The target was a tetratricopeptide repeat protein from Aeromonas.

Target sequence: MPGRVILGGLLACLVSGALAQETVRPVPWLLEQVRIGEARGREDLVSNSLYSLSLVEPDHPELLAAQARQALRQGKTREAGALLARLGKQDPDSALYRQGMANLALNEPARRQQLQ

Starting nanobody binder, numbered sequentially along the chain: QVQLQESGGGLVQPGGSLRLSCAASGSLSSNFIMGWYRQTPGNQRELVATINNFGITYYADSLKGRFTISRENAENTVYLQMNSLKPEDTAIYYCKYVQFGGTGGYTDYWGQGTQVTVSS

All structures and effects described here came from computational prediction, and binding was never measured.

## Step 1

Two CDR3 residues of the binder were edited, Phe100 to Val and Gly102 to Asp. Phe100 had rested against target Ser47, Asn48 and Tyr51, while Gly102 had grazed target Glu43 and Asp44. The pair was predicted to be beneficial and gave the new incumbent. Val100 touched only target Ser47, and Asp102 made no lasting contact. The binder shifted, letting its Tyr106 hydrogen-bond to the target Ser47 backbone, so reduced bulk at 100 may have allowed better seating.

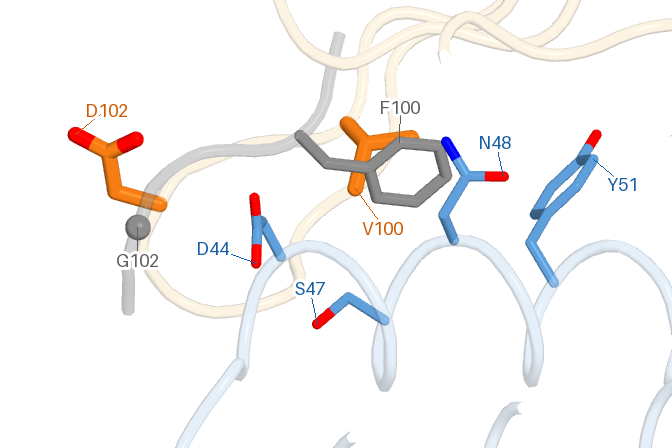
Phe100 to Val and Gly102 to Asp with target Asp44, Ser47, Asn48 and Tyr51 (in all close-ups, old side chains are gray, new ones orange and target residues blue). The close-ups each come from a single predicted structure, whose polar contacts are dashed; a bond that most other predictions lack is treated as absent in the text.

## Step 2

The edits were Phe54 to Met in CDR2 and Asp108 to Asn in CDR3. Phe54 had contacted target Asp44, Leu45 and Asn48; Asp108 had brushed target Tyr51. The modelled interaction got weaker, and the incumbent stayed. The pose shifted, Met54 lost target Asp44, and Asn108 had no steady partner. A flexible chain may have covered this surface less well than a ring.

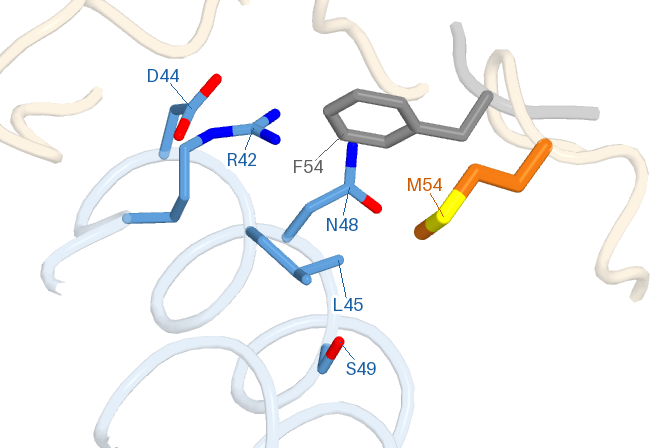
Phe54 to Met with target Arg42, Asp44, Leu45, Asn48 and Ser49.

## Step 3

This step combined Asn52 to Val (CDR2) with Thr103 to Leu (CDR3). Asn52 had hydrogen-bonded to target Asn48, and the Thr103 backbone to target Gln74. The predicted effect was strongly negative, and both edits were dropped. The binder adopted a different pose, with Val52 against target Met101 and Leu103 free. Valine cannot form side-chain hydrogen bonds, which plausibly removed an anchor.

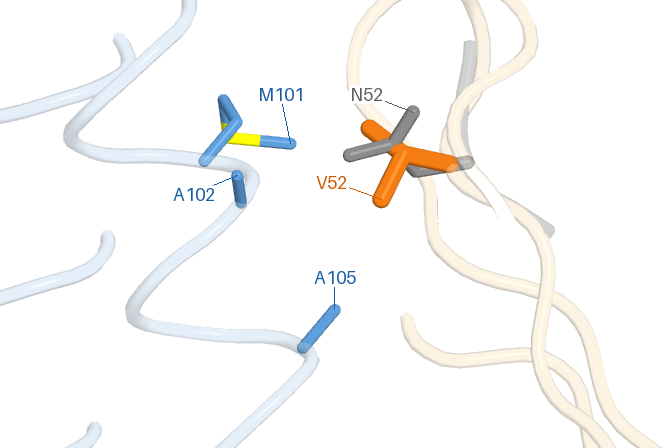
Asn52 to Val with target Met101, Ala102 and Ala105, the old binder superimposed on the new pose.

## Step 4

Tyr58 to Met (CDR2) was paired with Tyr106 to Trp (CDR3). Tyr58 had touched target Val56, while Tyr106 had lain against target Tyr51 and hydrogen-bonded to the target Ser47 backbone. The pair was predicted to destabilize the complex severely and was discarded. No reliable pose emerged. Tryptophan is bulkier than tyrosine and lacks its hydroxyl, a possible but unconfirmed cause.

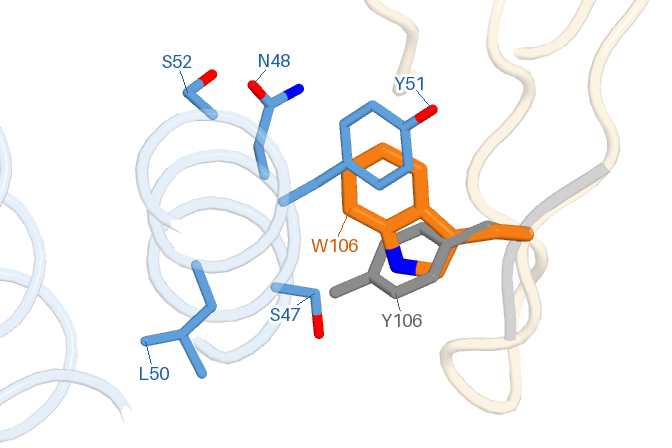
Tyr106 to Trp with target Ser47, Asn48, Leu50, Tyr51 and Ser52, the variant superimposed on the earlier pose.

## Step 5

The edits were Tyr58 to Val, next to target Val56, and Thr103 to Ser, whose backbone had bonded to target Gln74. Together they were predicted to boost binding, and the variant became the incumbent. Ser103 kept the bond, Val58 only skimmed target Pro26, Leu30, Ser52 and Val56, and binder Ile56 gained contact with target Leu30. A compact residue at 58 may have let CDR2 settle against this hydrophobic patch.

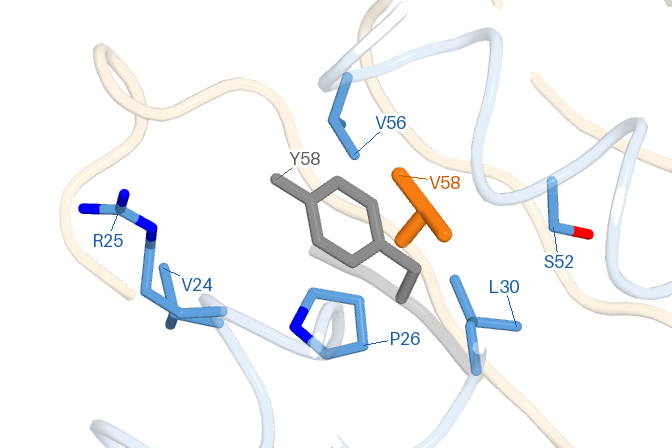
Tyr58 to Val with target Val24, Arg25, Pro26, Leu30, Ser52 and Val56.

## Step 6

Ser103 to Asp accompanied Tyr106 to Val. The Ser103 backbone had bonded to target Gln74, and Tyr106 had spanned target Ser47 and Tyr51, bonding to the Ser47 backbone. Predicted binding diminished sharply, so the incumbent stood. The variant could not be placed with confidence. Valine offers neither the reach nor the hydroxyl of tyrosine, and Asp103 may have added charge too near target Glu43.

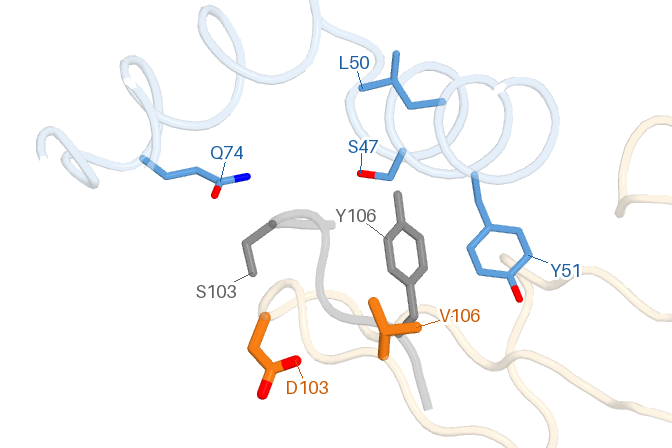
Tyr106 to Val and Ser103 to Asp with target Ser47, Leu50, Tyr51 and Gln74, the variant superimposed on the earlier pose.

## Step 7

The edits were Thr57 to His (CDR2) and Gly101 to Gln (CDR3). Thr57 had lightly touched target Pro26, and the Gly101 backbone had bonded to target Ser47. The pair was predicted to be neutral and was not adopted. His57 reached target Gln21, while Gln101 kept the backbone bond, which probably depended little on the side chain.

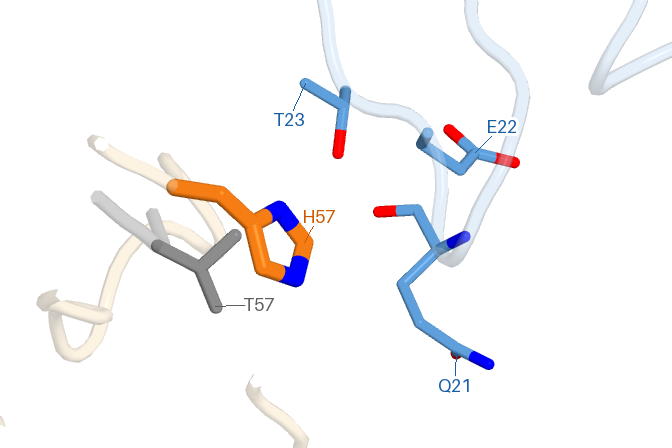
Thr57 to His with target Gln21, Glu22 and Thr23.

## Step 8

Two rings received hydroxyls, Phe32 to Tyr (CDR1) and Phe54 to Tyr. The Phe32 backbone had bonded to target Asn48, and Phe54 had covered target Asp44, Leu45 and Asn48. The modelled interaction got stronger, making this the incumbent. Tyr32 kept its bond, and Tyr54 stayed on target Leu45 and Asn48. Binder Asn31 switched its bond from the backbone to the side chain of target Asp44, and binder Val100 moved from target Ser47 to Asp44. This rearrangement may have helped, but neither edit could be credited alone.

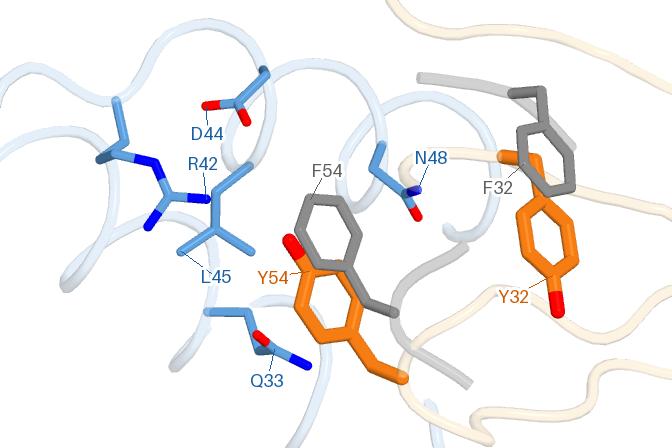
Phe54 to Tyr and Phe32 to Tyr with target Gln33, Arg42, Asp44, Leu45 and Asn48.

## Step 9

Two starting residues were restored, Tyr54 to Phe and Val58 to Tyr. In the incumbent, Tyr54 lay on target Leu45 and Asn48, and Val58 on target Leu55 and Val56. The reversal was predicted to be highly deleterious and was rejected. In a shifted pose, Phe54 regained target Asp44 and Tyr58 met target Pro26 and Val56. Binder Thr50 lost target Leu55, and binder Asn31 returned to the target Asp44 backbone. The larger ring at 58 may have displaced CDR2.

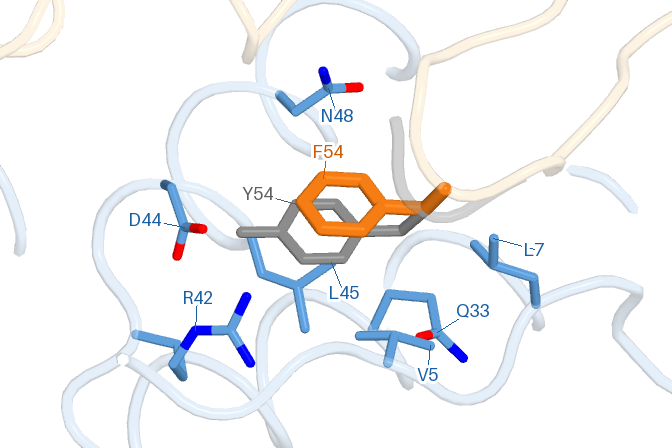
Tyr54 to Phe with target Val5, Leu7, Gln33, Arg42, Asp44, Leu45 and Asn48.

## Step 10

Asn31 to His (CDR1) was combined with Ser103 to Thr. Asn31 had hydrogen-bonded to target Asp44 and Asn48, whereas Ser103 now only grazed target Glu43 and Gln74. The predicted effect was negative, leaving the incumbent in place. His31 bonded to target Arg42 and Asp44 but no longer to Asn48, and Thr103 behaved like serine. Losing the bridge between target Asp44 and Asn48 was the likelier cause.

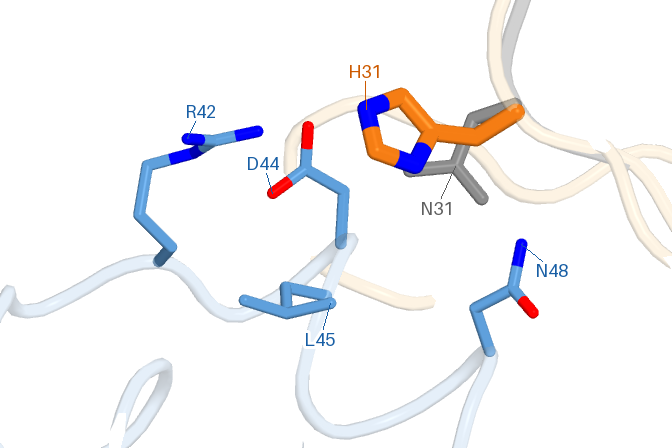
Asn31 to His with target Arg42, Asp44, Leu45 and Asn48, the old binder superimposed on the new pose.

## Step 11

The edits were Tyr32 to Thr and, in CDR2, Ile56 to Trp. The Tyr32 backbone had bonded to target Asn48, and Ile56 had sat against target Trp29 and Leu30. The pair was predicted to diminish binding and was not kept. Trp56 additionally reached target Arg25, Gln33 and Leu45, but the pose shifted, Thr32 lost the backbone bond, and binder framework residue Leu47 left target Leu55. Broader local contact apparently did not offset these losses.

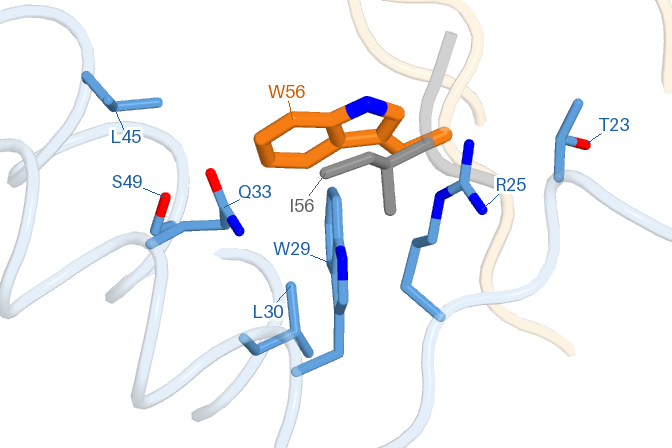
Ile56 to Trp with target Thr23, Arg25, Trp29, Leu30, Gln33, Leu45 and Ser49.

## Step 12

Ile56 to Tyr was made alongside Gly101 to Arg. Ile56 had contacted target Trp29 and Leu30, and Gly101 had brushed target Asp44. The modelled interaction was essentially unchanged, and the incumbent remained. Tyr56 added target Arg25 and Ser52, while Arg101 formed no salt bridge with target Asp44. The pose shifted and binder Tyr32 lost its bond to target Asn48, so gains and losses may have cancelled.

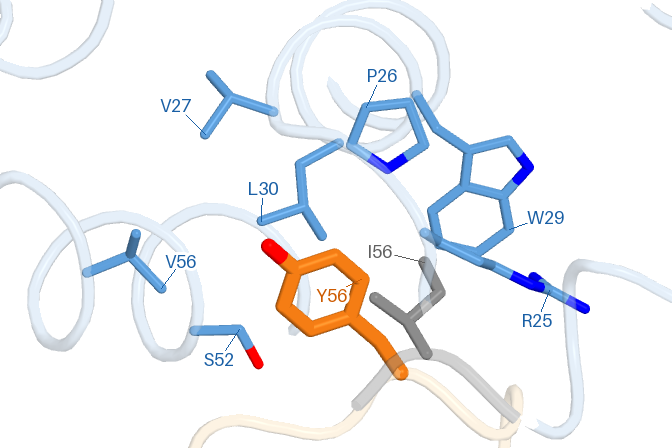
Ile56 to Tyr with target Arg25, Pro26, Val27, Trp29, Leu30, Ser52 and Val56.

## Step 13

This step introduced Tyr54 to Ala and Ile56 to Leu. The old residues had covered target Leu45 and Asn48, and target Trp29 and Leu30, respectively. The variant was predicted to destabilize the complex and was set aside. The binder shifted, Ala54 made no steady contact, and Leu56 retained only target Leu30. Less hydrophobic surface was probably buried under CDR2.

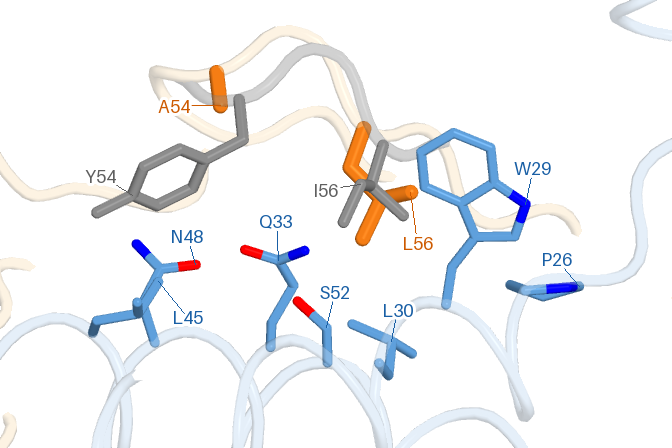
Ile56 to Leu and Tyr54 to Ala with target Pro26, Trp29, Leu30, Gln33, Leu45, Asn48 and Ser52.

## Step 14

Both edits lay in CDR1, Asn31 to Leu and Ile33 to Ser. Asn31 had bonded to target Asp44 and Asn48, and Ile33 had leaned on target Asn48 and Tyr51. The modelled interaction got much weaker, and neither was retained. Leu31 touched target Asp44, Leu45 and Asn48 without hydrogen bonding, and Ser33 kept only target Tyr51. In the shifted pose, binder Tyr32 and Asn52 also lost their bonds to target Asn48, suggesting that this polar network was interdependent.

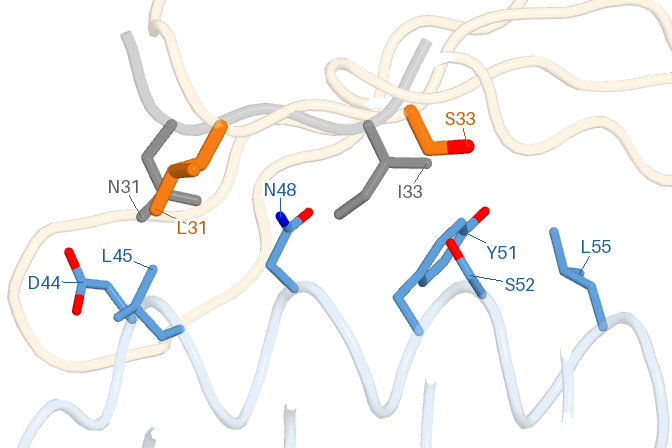
Asn31 to Leu and Ile33 to Ser with target Asp44, Leu45, Asn48, Tyr51, Ser52 and Leu55.

## Step 15

Tyr59 to Asn (CDR2) was paired with Val100 to Phe. Tyr59 had skimmed target Val56, and Val100 had contacted target Asp44 and Asn48. The pair was predicted to be deleterious and was dropped. Asn59 had no steady partner. Phe100 again occupied target Ser47, Asn48 and Tyr51, while binder Tyr106 lost its hold on target Ser47. Together with step 1, this suggested that the rings at 100 and 106 competed for space.

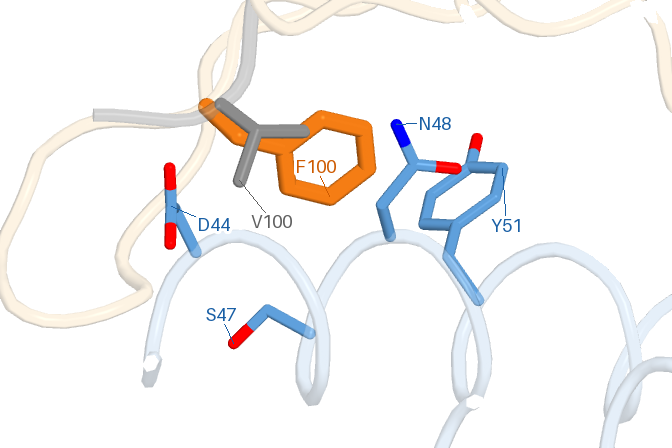
Val100 to Phe with target Asp44, Ser47, Asn48 and Tyr51.

## Step 16

The CDR3 edits were Gly104 to Phe and Tyr106 to Arg. Both old residues had hydrogen-bonded to target Ser47, Gly104 through its own backbone, and Tyr106 had also lain against target Tyr51. Predicted binding diminished, and the incumbent was kept. The pose shifted, with Phe104 against target Ala71, Lys76 and Glu79, and Arg106 on target Tyr51 alone. The new contacts apparently did not replace the bonds to target Ser47.

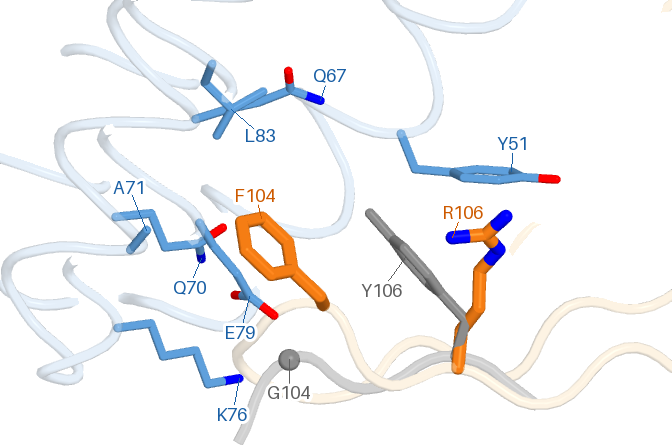
Gly104 to Phe and Tyr106 to Arg with target Tyr51, Gln67, Gln70, Ala71, Lys76, Glu79 and Leu83, the old binder superimposed on the new pose.

## Step 17

Tyr32 to Leu was combined with Ile56 to Trp. The Tyr32 backbone had bonded to target Asn48, and Ile56 had touched target Trp29 and Leu30. A large negative effect was predicted, and the variant was discarded. Leu32 kept the bond, but Trp56 lay on target Leu30, Gln33, Leu45 and Ser49, away from Trp29. The binder shifted, its Leu47 and Val58 leaving target Leu55 and Val56, respectively. Tryptophan may have been too bulky here, although the contacts did not clearly explain why Leu32 fared worse than Thr32 in step 11.

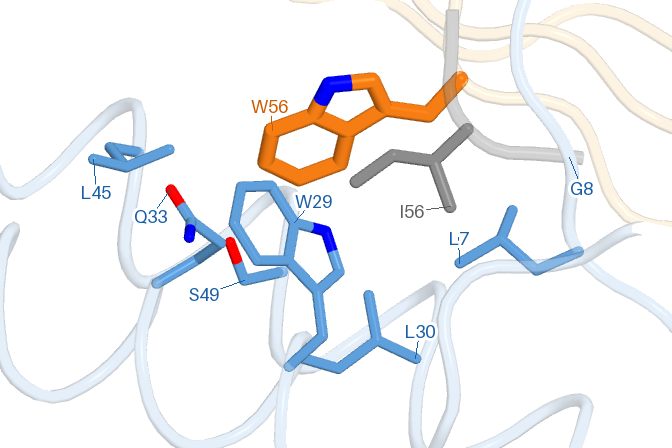
Ile56 to Trp with target Leu7, Gly8, Trp29, Leu30, Gln33, Leu45 and Ser49.

## Step 18

The edits were Asn31 to Asp and Tyr54 to His. Asn31 had bridged target Asp44 and Asn48, and Tyr54 had covered target Leu45 and Asn48. The pair was predicted to destabilize the complex greatly and was rejected. Asp31 still bonded to target Asn48 but placed a negative charge beside target Asp44, while His54 scarcely reached target Leu45. Repulsion and lost packing probably both contributed.

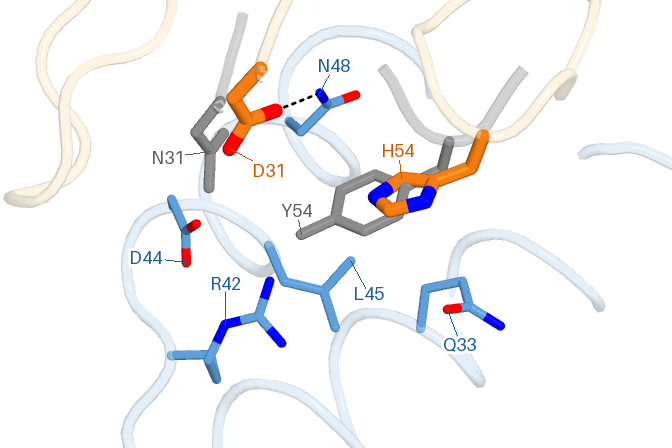
Asn31 to Asp and Tyr54 to His with target Gln33, Arg42, Asp44, Leu45 and Asn48.

## Step 19

Asn53 to Lys (CDR2) accompanied Ser103 to Gly. Asn53 had hydrogen-bonded to target Asn48, and Ser103 had grazed target Glu43 and Gln74. The predicted effect was negligible, so the incumbent stayed. Lys53 lost the bond, while the backbones of binder Gly103 and Gly101 bonded to target Gln74 and Ser47, respectively. Either the Asn53 bond was dispensable or these gains compensated.

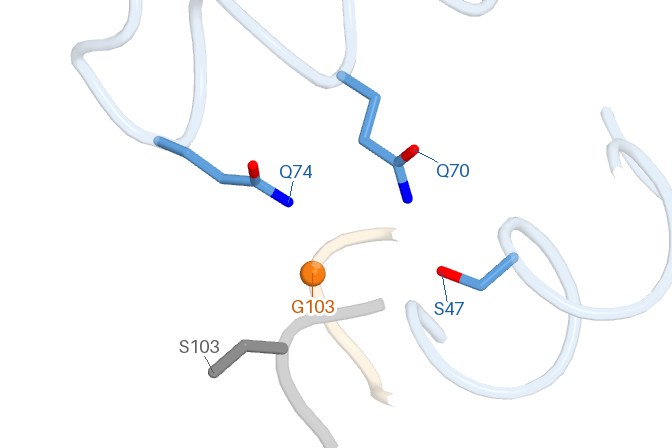
Ser103 to Gly with target Ser47, Gln70 and Gln74, the old binder superimposed on the new pose.

## Final design and target preferences

The best design was the incumbent from step 8, carrying Phe32 to Tyr, Phe54 to Tyr, Tyr58 to Val, Phe100 to Val, Gly102 to Asp and Thr103 to Ser. Its interface was modelled with confidence, and it was predicted to bind far better than the starting nanobody.

Final sequence: QVQLQESGGGLVQPGGSLRLSCAASGSLSSNYIMGWYRQTPGNQRELVATINNYGITVYADSLKGRFTISRENAENTVYLQMNSLKPEDTAIYYCKYVQVGDSGGYTDYWGQGTQVTVSS

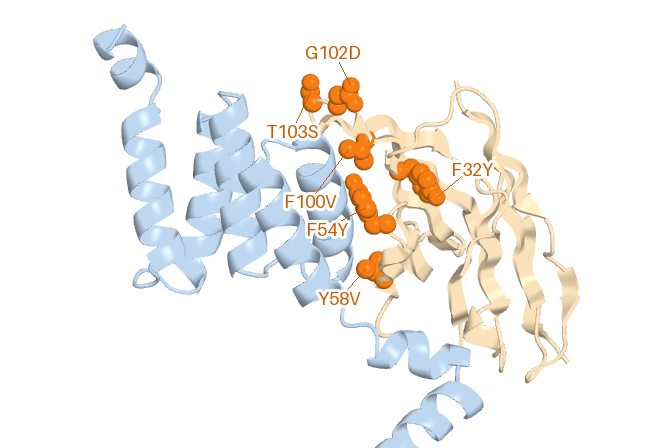
The final complex, with the target pale blue, the binder pale orange and side chains that differ from the start as orange spheres.

Because edits came in pairs, preferences at single positions remained inferences. The predictions favored a neutral polar network around target Asn48, supplied by binder Asn31, Asn52 and the Tyr32 backbone, with Asn31 also bonding to target Asp44. Binder Asn53 joined this network but appeared more replaceable. At target Ser47 and Tyr51, they favored binder Tyr106 and Gly104, with a small Val100 leaving room. Binder Ile33 and Val98 lay against target Tyr51, and binder Lys96 hydrogen-bonded to it.

On the hydrophobic surface, the predictions favored tyrosine at binder 54 over target Leu45, isoleucine or tyrosine at 56 against target Trp29 and Leu30, and compact valine at 58 beside target Leu55 and Val56. Serine or glycine suited binder 103.

The predictions disfavored hydrophobic residues at binder 31 or 52, excess bulk at 56, 58 or 100, and replacement of Tyr106. An acid at binder 31 also appeared unfavorable, although binder Asp102 was tolerated near the same target Asp44. Extra contacts brought no predicted gain when they came at the cost of hydrogen bonds to target Asp44, Ser47 or Asn48.